Side-chain edits in a minibinder against a hydrogenase maturation protease

The target is a hydrogenase maturation protease from a Caldisericota bacterium, possibly a single domain of it.

Target sequence: MIQNKKEILDFIQENKENILFVGIGNRLRGDDGIGSFLASEGKKYISDKFIDAGISFENYIFKILERNEKIVIIIDALKIQSRFALITVDELIEQGISTHSISLKRFKEMFENFGKKIYILGINVSKLNFEDKISDEVFNRGMEILKEIIQCMS

Starting minibinder: MSKEIRDKLLELAEREDENLFYVLALALYYYGVITKDKFREIIEMFENGENREEAYKEVREILRKQ

This is the structural model for those sequences.
């Protein structure tokens, strides 16, 4: 698990040609939508490197498997101690910090057999809520790292 | 479905790993090889536990025809 923003960005920059970002989350549940929102925003700048999967990650798996990139970074809301984390699927499952961990476990083996490495970029949320809107805090946090990611990918 | 993807899916279907069945069935549905009703049927067959070998056999047979 990498929790330092600079180290996360260094990893992304070192692999920039080989990364596909996939945002997940439910925009109807406030902060839970941050991953989907960030992928949608990222598409405006680098349209072929971001997929906004929303709540329908399963519908995009084979589209992802057909891609040439060997690294898939899933952007998701997580309850973590740092503002950001880059984490493996195994680490996510061990810590039980995401409602998506069971689904990702099923797909991890499939991705590995297609030569893909899966990471989760966690955006820390203070509380999942059912409001329609991402909180200002989570929005600003997410946009901060997204802007820096876009610079790394350019 | 490309030959490369079909071959990889068949390879995985031969392993009969419990964790792969859902994704294998989903692949068949995604590529239009089976209907939604057939997808639900083979998932139910697998999840009942008594028919797991038959569910995998059916998936392999479908893939071999691709």
């Amino acid at each position: 698990m990498i929790q330092n923003k600079k180290e996360i960005l260094d990893f992304i920059q070192e692999n920039k040609e080989n990364i596909l970002f996939v945002g997940i989350g439910n925009r109807l549940r406030g902060d839970d939508g941050i991953g989907s929102f960030l992928a949608s925003e990222g598409k405006k700048y680098i349209s072929d490197k971001f997929i906004d999967a929303g709540i329908s990650f399963e519908n995009y798996i084979f589209k992802i498997l057909e891609r040439n990139e060997k690294i898939v970074i899933i952007i998701d809301a997580l309850k973590i101690q740092s503002r950001f984390a880059l984490i493996t699927v195994d680490e996510l499952i061990e810590q039980g910090i995401s409602t998506h961990s069971i689904s990702l476990k099923r797909f991890k083996e499939m991705f590995e057999n297609f030569g893909k490495k899966i990471y989760i970029l966690g955006i820390n949320v203070s509380k999942l809520n059912f409001e329609d809107k991402i909180s200002d805090e989570v929005f600003n946090r997410g946009m901060e790292i997204l802007k820096e990611i876009i610079q790394c990918m350019s | 479905m490309s030959k490369e993807i079909r071959d990889k899916l068949l390879e995985l279907a031969e392993r009969e790993d419990e964790n792969l069945f859902y994704v294998l069935a989903l692949a068949l549905y995604y590529y239009g090889v089976i209907t939604k009703d057939k997808f639900r049927e083979i998932i139910e067959m697998f999840e009942n536990g008594e028919n797991r070998e038959e569910a995998y056999k059916e998936v392999r047979e479908i893939l071999r025809k691709q």

All structures are modelled, and computation rather than experiment decides whether an edit helps binding, harms it or leaves it unchanged.

The first design combines p.Ile5Met and p.Tyr56Phe. Ile5, in the binder's first helix, rests against target Glu66, while Tyr56, in its fourth, has no lasting target contact. The design scores far above the start and becomes the current lead. Met5 lies against target Phe114, and Phe56 stays off the interface. An aromatic ring plausibly suits a nonpolar side chain better than glutamate does, though neither edit is tested alone.

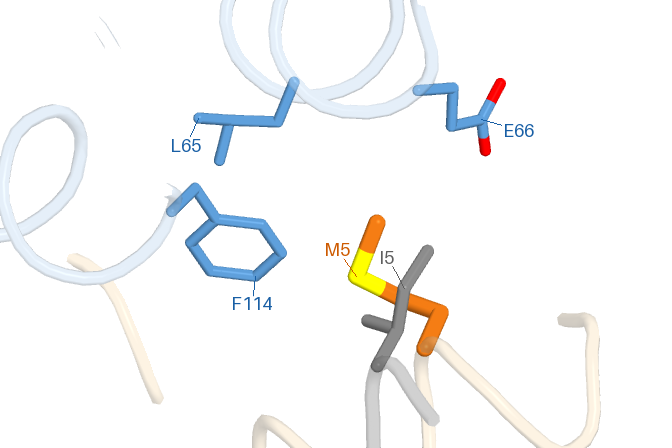
The p.Ile5Met edit, with the old side chain gray, the new one orange, and target Leu65, Glu66 and Phe114 blue. Only one of the repeated predictions is pictured each time, with dashes for its possible hydrogen bonds; some don't hold up in repeat predictions, and the text doesn't count them.

The second design carries p.Leu12Phe and p.Tyr31Phe. Leu12 touches target Met110 and Asn113; Tyr31, in the binder's second helix, touches target Phe62 and hydrogen-bonds to Glu66. Predicted affinity falls sharply. No reliable complex emerges, so crowding at position 12 and loss of the tyrosine hydroxyl are only possible causes.

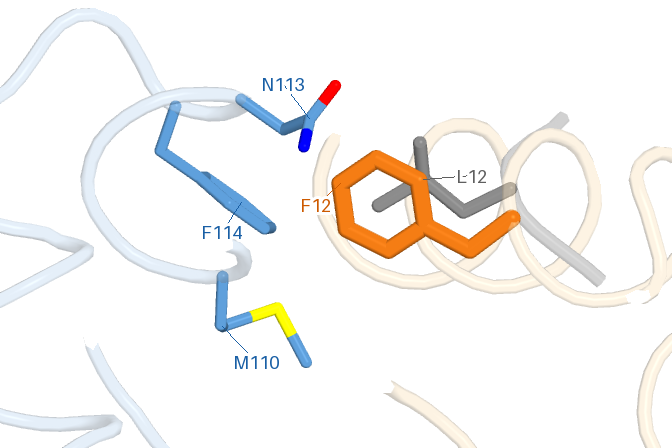
The p.Leu12Phe edit beside target Met110, Asn113 and Phe114.

Next, p.Leu20Tyr and p.Leu26Ile alter the second helix, where Leu20 meets target Glu109 and Met110, and Leu26 meets target Phe62. This design is expected to be a much weaker binder. Its placement is uncertain, but a bulky ring or branching nearer the backbone may fit poorly.

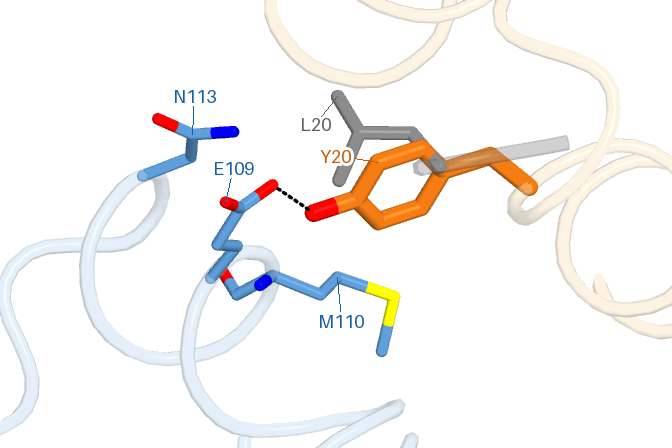
The p.Leu20Tyr edit with target Glu109, Met110 and Asn113.

The edits p.Leu26Met and p.Tyr31Lys replace two residues that touch target Phe62, the tyrosine also bonding to target Glu66. The design scores far below the current lead. It cannot be placed reliably; perhaps the more flexible replacements cover Phe62 poorly.

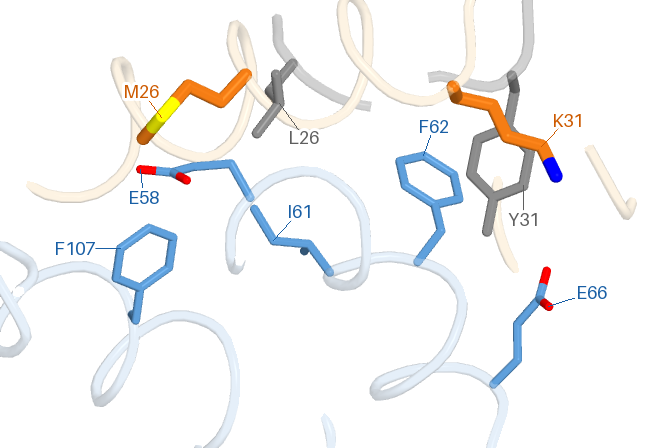
The p.Leu26Met and p.Tyr31Lys edits with target Glu58, Ile61, Phe62, Glu66 and Phe107.

The edit p.Val23Ser changes a second-helix valine lodged among target Phe62, Arg106, Phe107 and Met110. It is predicted to strengthen binding and is carried forward. Ser23 keeps only Met110, but binder Leu26 gains target Glu58 and Phe107. Target Glu109 now meets binder Asn19 and is no longer close to the like-charged binder Asp17. The smaller side chain may let the helix settle more favorably, benefiting its neighbors.

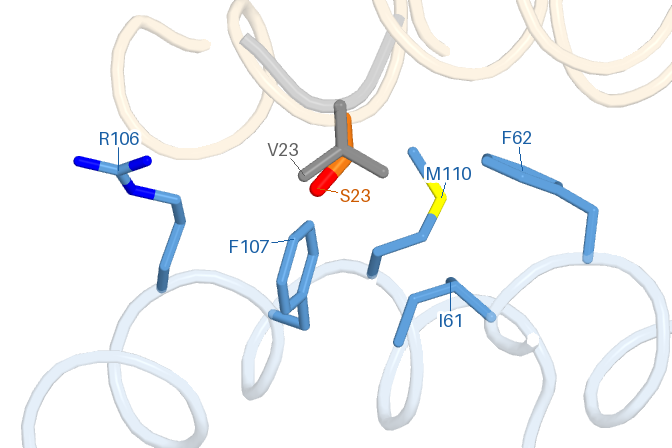
The p.Val23Ser edit among target Ile61, Phe62, Arg106, Phe107 and Met110.

The sixth design introduces p.Met5Gln and p.Asn19Tyr, at residues touching target Phe114 and Glu109, respectively. It is predicted to bind much worse. With no dependable structure, the cause could be a polar amide facing Phe114, excess bulk beside Glu109, or both.

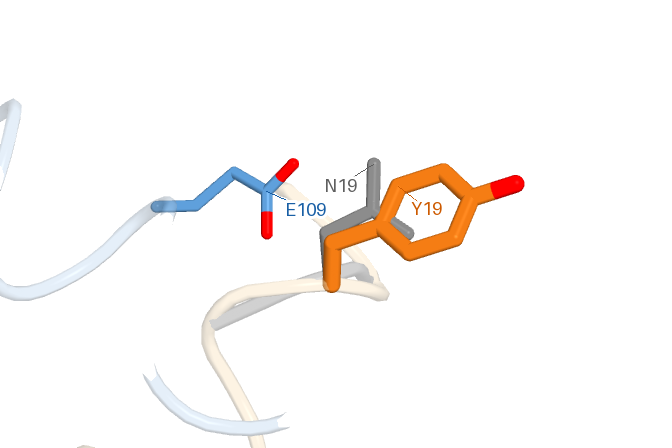
The p.Asn19Tyr edit near target Glu109, overlaid on the earlier design's pose.

In the next design, p.Arg15Glu replaces a first-helix arginine hydrogen-bonded to target Asn113, and p.Tyr30Phe replaces a second-helix tyrosine lying on target Phe62. Predicted affinity falls steeply. Glu15 holds no persistent contact, whereas Phe30 keeps Phe62 and adds target Asn59. Binder Met5 and Ser23 gain target Glu66 and Phe107, respectively, and binder Leu26 loses target Glu58. The lost hydrogen bond and charge reversal may outweigh the added packing, although the missing hydroxyl could also matter.

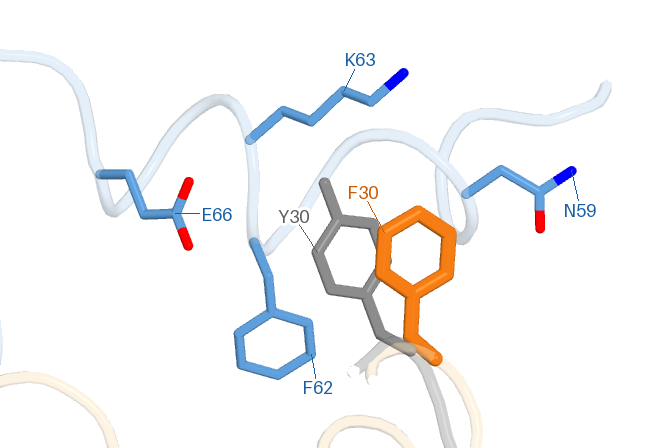
The p.Tyr30Phe edit with target Asn59, Phe62, Lys63 and Glu66.

The eighth design pairs p.Ser23Val with p.Asn48Asp. Ser23 touches target Met110, while Asn48, in the binder's third helix, has no regular target partner. The pair scores below the current lead. Val23 reaches target Phe62, Phe107 and Met110, but binder Asp17 again approaches target Glu109. This echoes the earlier valine model and suggests that its packing comes with charge repulsion, though Asp48 may contribute.

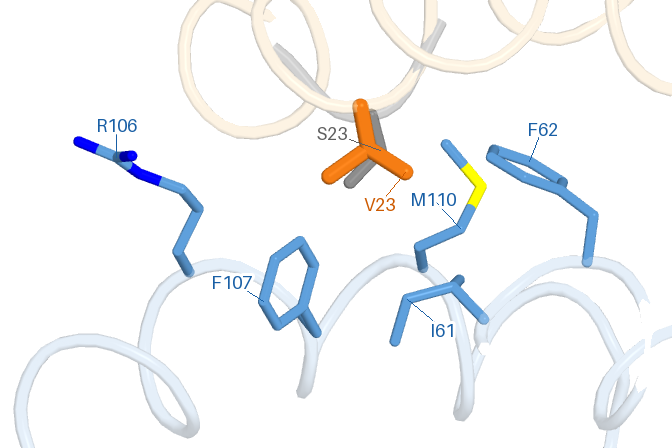
The p.Ser23Val edit among target Ile61, Phe62, Arg106, Phe107 and Met110.

The edit p.Ile62Ala shortens a residue in the binder's fourth helix that makes no sustained target contact. Predicted affinity is essentially unchanged, and the current lead stands. Alanine likewise stays clear of the target, which probably explains the result.

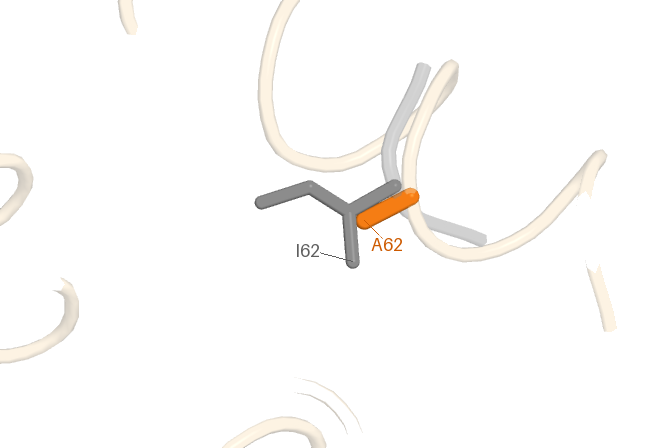
The p.Ile62Ala edit, with no target residue near enough to draw.

With p.Asn19Asp, an acid replaces the amide resting against target Glu109. The design scores about level with the current lead and is not adopted. Asp19 keeps that contact; the contacts do not explain why the like charges carry no evident cost.

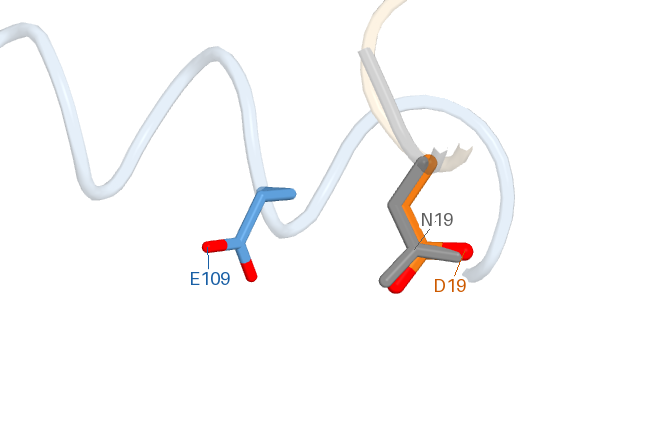
The p.Asn19Asp edit beside target Glu109.

Next come p.Leu20Asp and p.Ala27Asn, both in the second helix. Leu20 lies against target Glu109 and Met110, and Ala27 against target Phe62. The edits are predicted to weaken binding greatly. No trustworthy arrangement is found, but aspartate might repel Glu109, and asparagine might crowd Phe62.

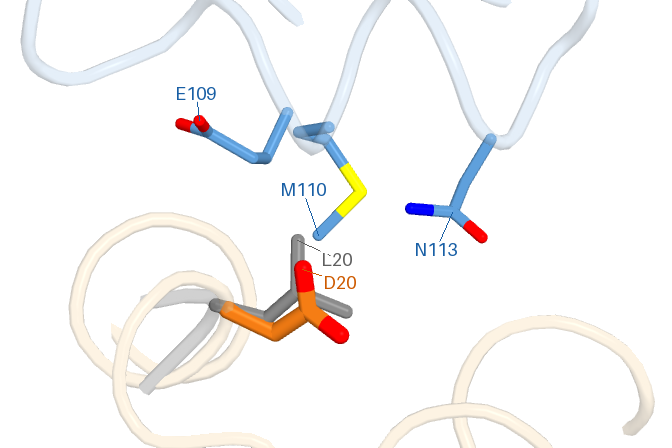
The p.Leu20Asp edit with target Glu109, Met110 and Asn113, overlaid on the earlier design's pose.

The twelfth design joins p.Arg15Met to p.Leu20Phe, replacing the arginine bonded to target Asn113 and the leucine on target Glu109 and Met110. It is expected to be a far weaker binder. Its position on the target is unresolved. Methionine cannot reproduce arginine's hydrogen bond, and phenylalanine may be too bulky, so either could be responsible.

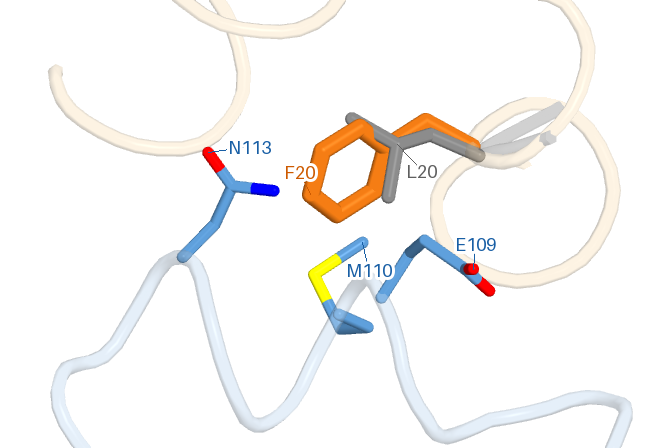
The p.Leu20Phe edit with target Glu109, Met110 and Asn113, superimposed on the earlier design's pose.

The edits p.Lys8Tyr and p.Tyr31Leu follow. Lys8, in the binder's first helix, hydrogen-bonds to the backbone of target Asn113 and leans on Phe114; binder Tyr31 touches target Phe62 and Glu66, bonding to the latter. The design scores far below the current lead. No convincing complex is obtained, possibly because both hydrogen bonds are disrupted.

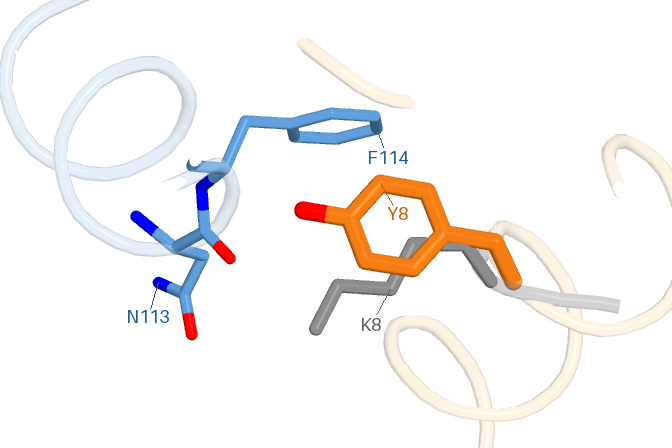
The p.Lys8Tyr edit near target Asn113 and Phe114, overlaid on the earlier design's pose.

The fourteenth design combines p.Asp17Asn and p.Ala27Gly. Asp17, in the loop between the binder's first two helices, has no stable target contact, while Ala27 touches target Phe62. Predicted affinity rises, and this becomes the current lead. Asn17 hydrogen-bonds to target Glu109, and binder Asn19 trades its packing there for another hydrogen bond. Gly27 only grazes Phe62, which binder Met5 and Leu9 now reach. Replacing an acid with a donor probably suits Glu109, and removing a methyl may let the first helix approach, but the two effects are not separated.

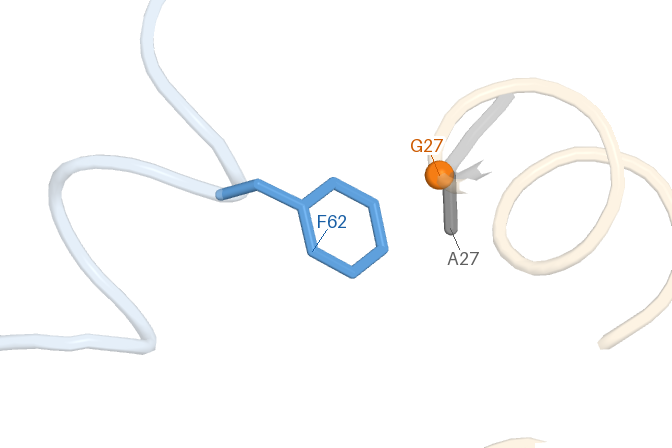
The p.Ala27Gly edit beside target Phe62.

The edit p.Leu26Ala trims a leucine that now spans target Glu58, Ile61, Phe62 and Phe107. The design is predicted to bind worse. Ala26 retains only Phe107, which binder Ser23 also picks up. Alanine seems too short to cover this largely nonpolar patch.

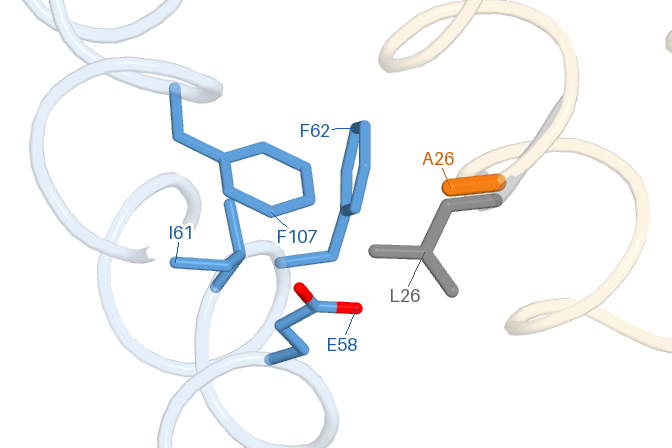
The p.Leu26Ala edit with target Glu58, Ile61, Phe62 and Phe107.

With p.Leu20Gln, a polar side chain replaces the leucine against target Glu109 and Met110. Predicted affinity falls. Gln20 keeps both contacts and hydrogen-bonds to target Glu109 and Asn113, but binder Arg15 loses its bond to Asn113. The new bonds may not repay that loss and the cost of stripping water from an amide.

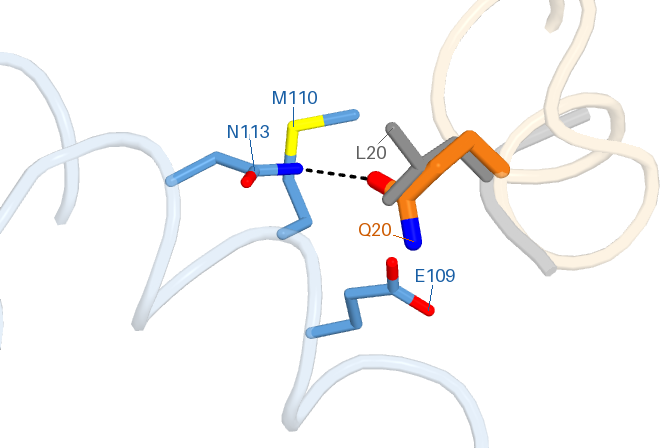
The p.Leu20Gln edit with target Glu109, Met110 and Asn113.

The best design overall is the fourteenth, carrying p.Ile5Met, p.Asp17Asn, p.Val23Ser, p.Ala27Gly and p.Tyr56Phe. It scores far above the start, and its interface is modelled with confidence.

Final minibinder: MSKEMRDKLLELAERENENLFYSLALGLYYYGVITKDKFREIIEMFENGENREEAFKEVREILRKQ

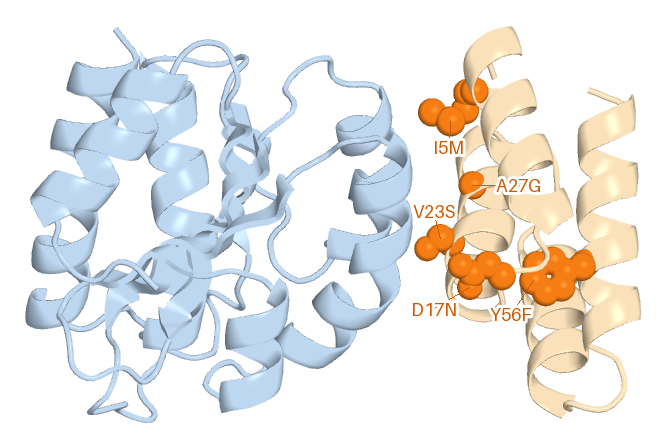
The whole final complex, with the target pale blue, the binder pale orange, and side chains that differ from the start as orange spheres.

The predictions favor a binder whose first two helices cover the target's nonpolar Phe62, Phe107, Met110 and Phe114. Binder Met5 and Leu9 meet Phe62 and Phe114, leucines 12, 20 and 24 meet Met110, and Leu26 and Tyr30 lie on Phe62. Leucine is preferred to every replacement tried at positions 20 and 26, although only Gln20 and Ala26 are tested alone. Small residues appear to suit positions 23 and 27, with firmer evidence for Ser23 than for Gly27.

Around this core, the models favor hydrogen-bond donors: binder Tyr22 and Tyr31 for target Glu58 and Glu66, respectively, binder Asn17 and Asn19 for target Glu109, and binder Lys8 and Arg15 for target Asn113. They argue against an acid at binder position 15, 17 or 20, aromatic bulk at 8, 12, 19 or 20, and replacing Tyr31, though these cautions all rest on paired edits.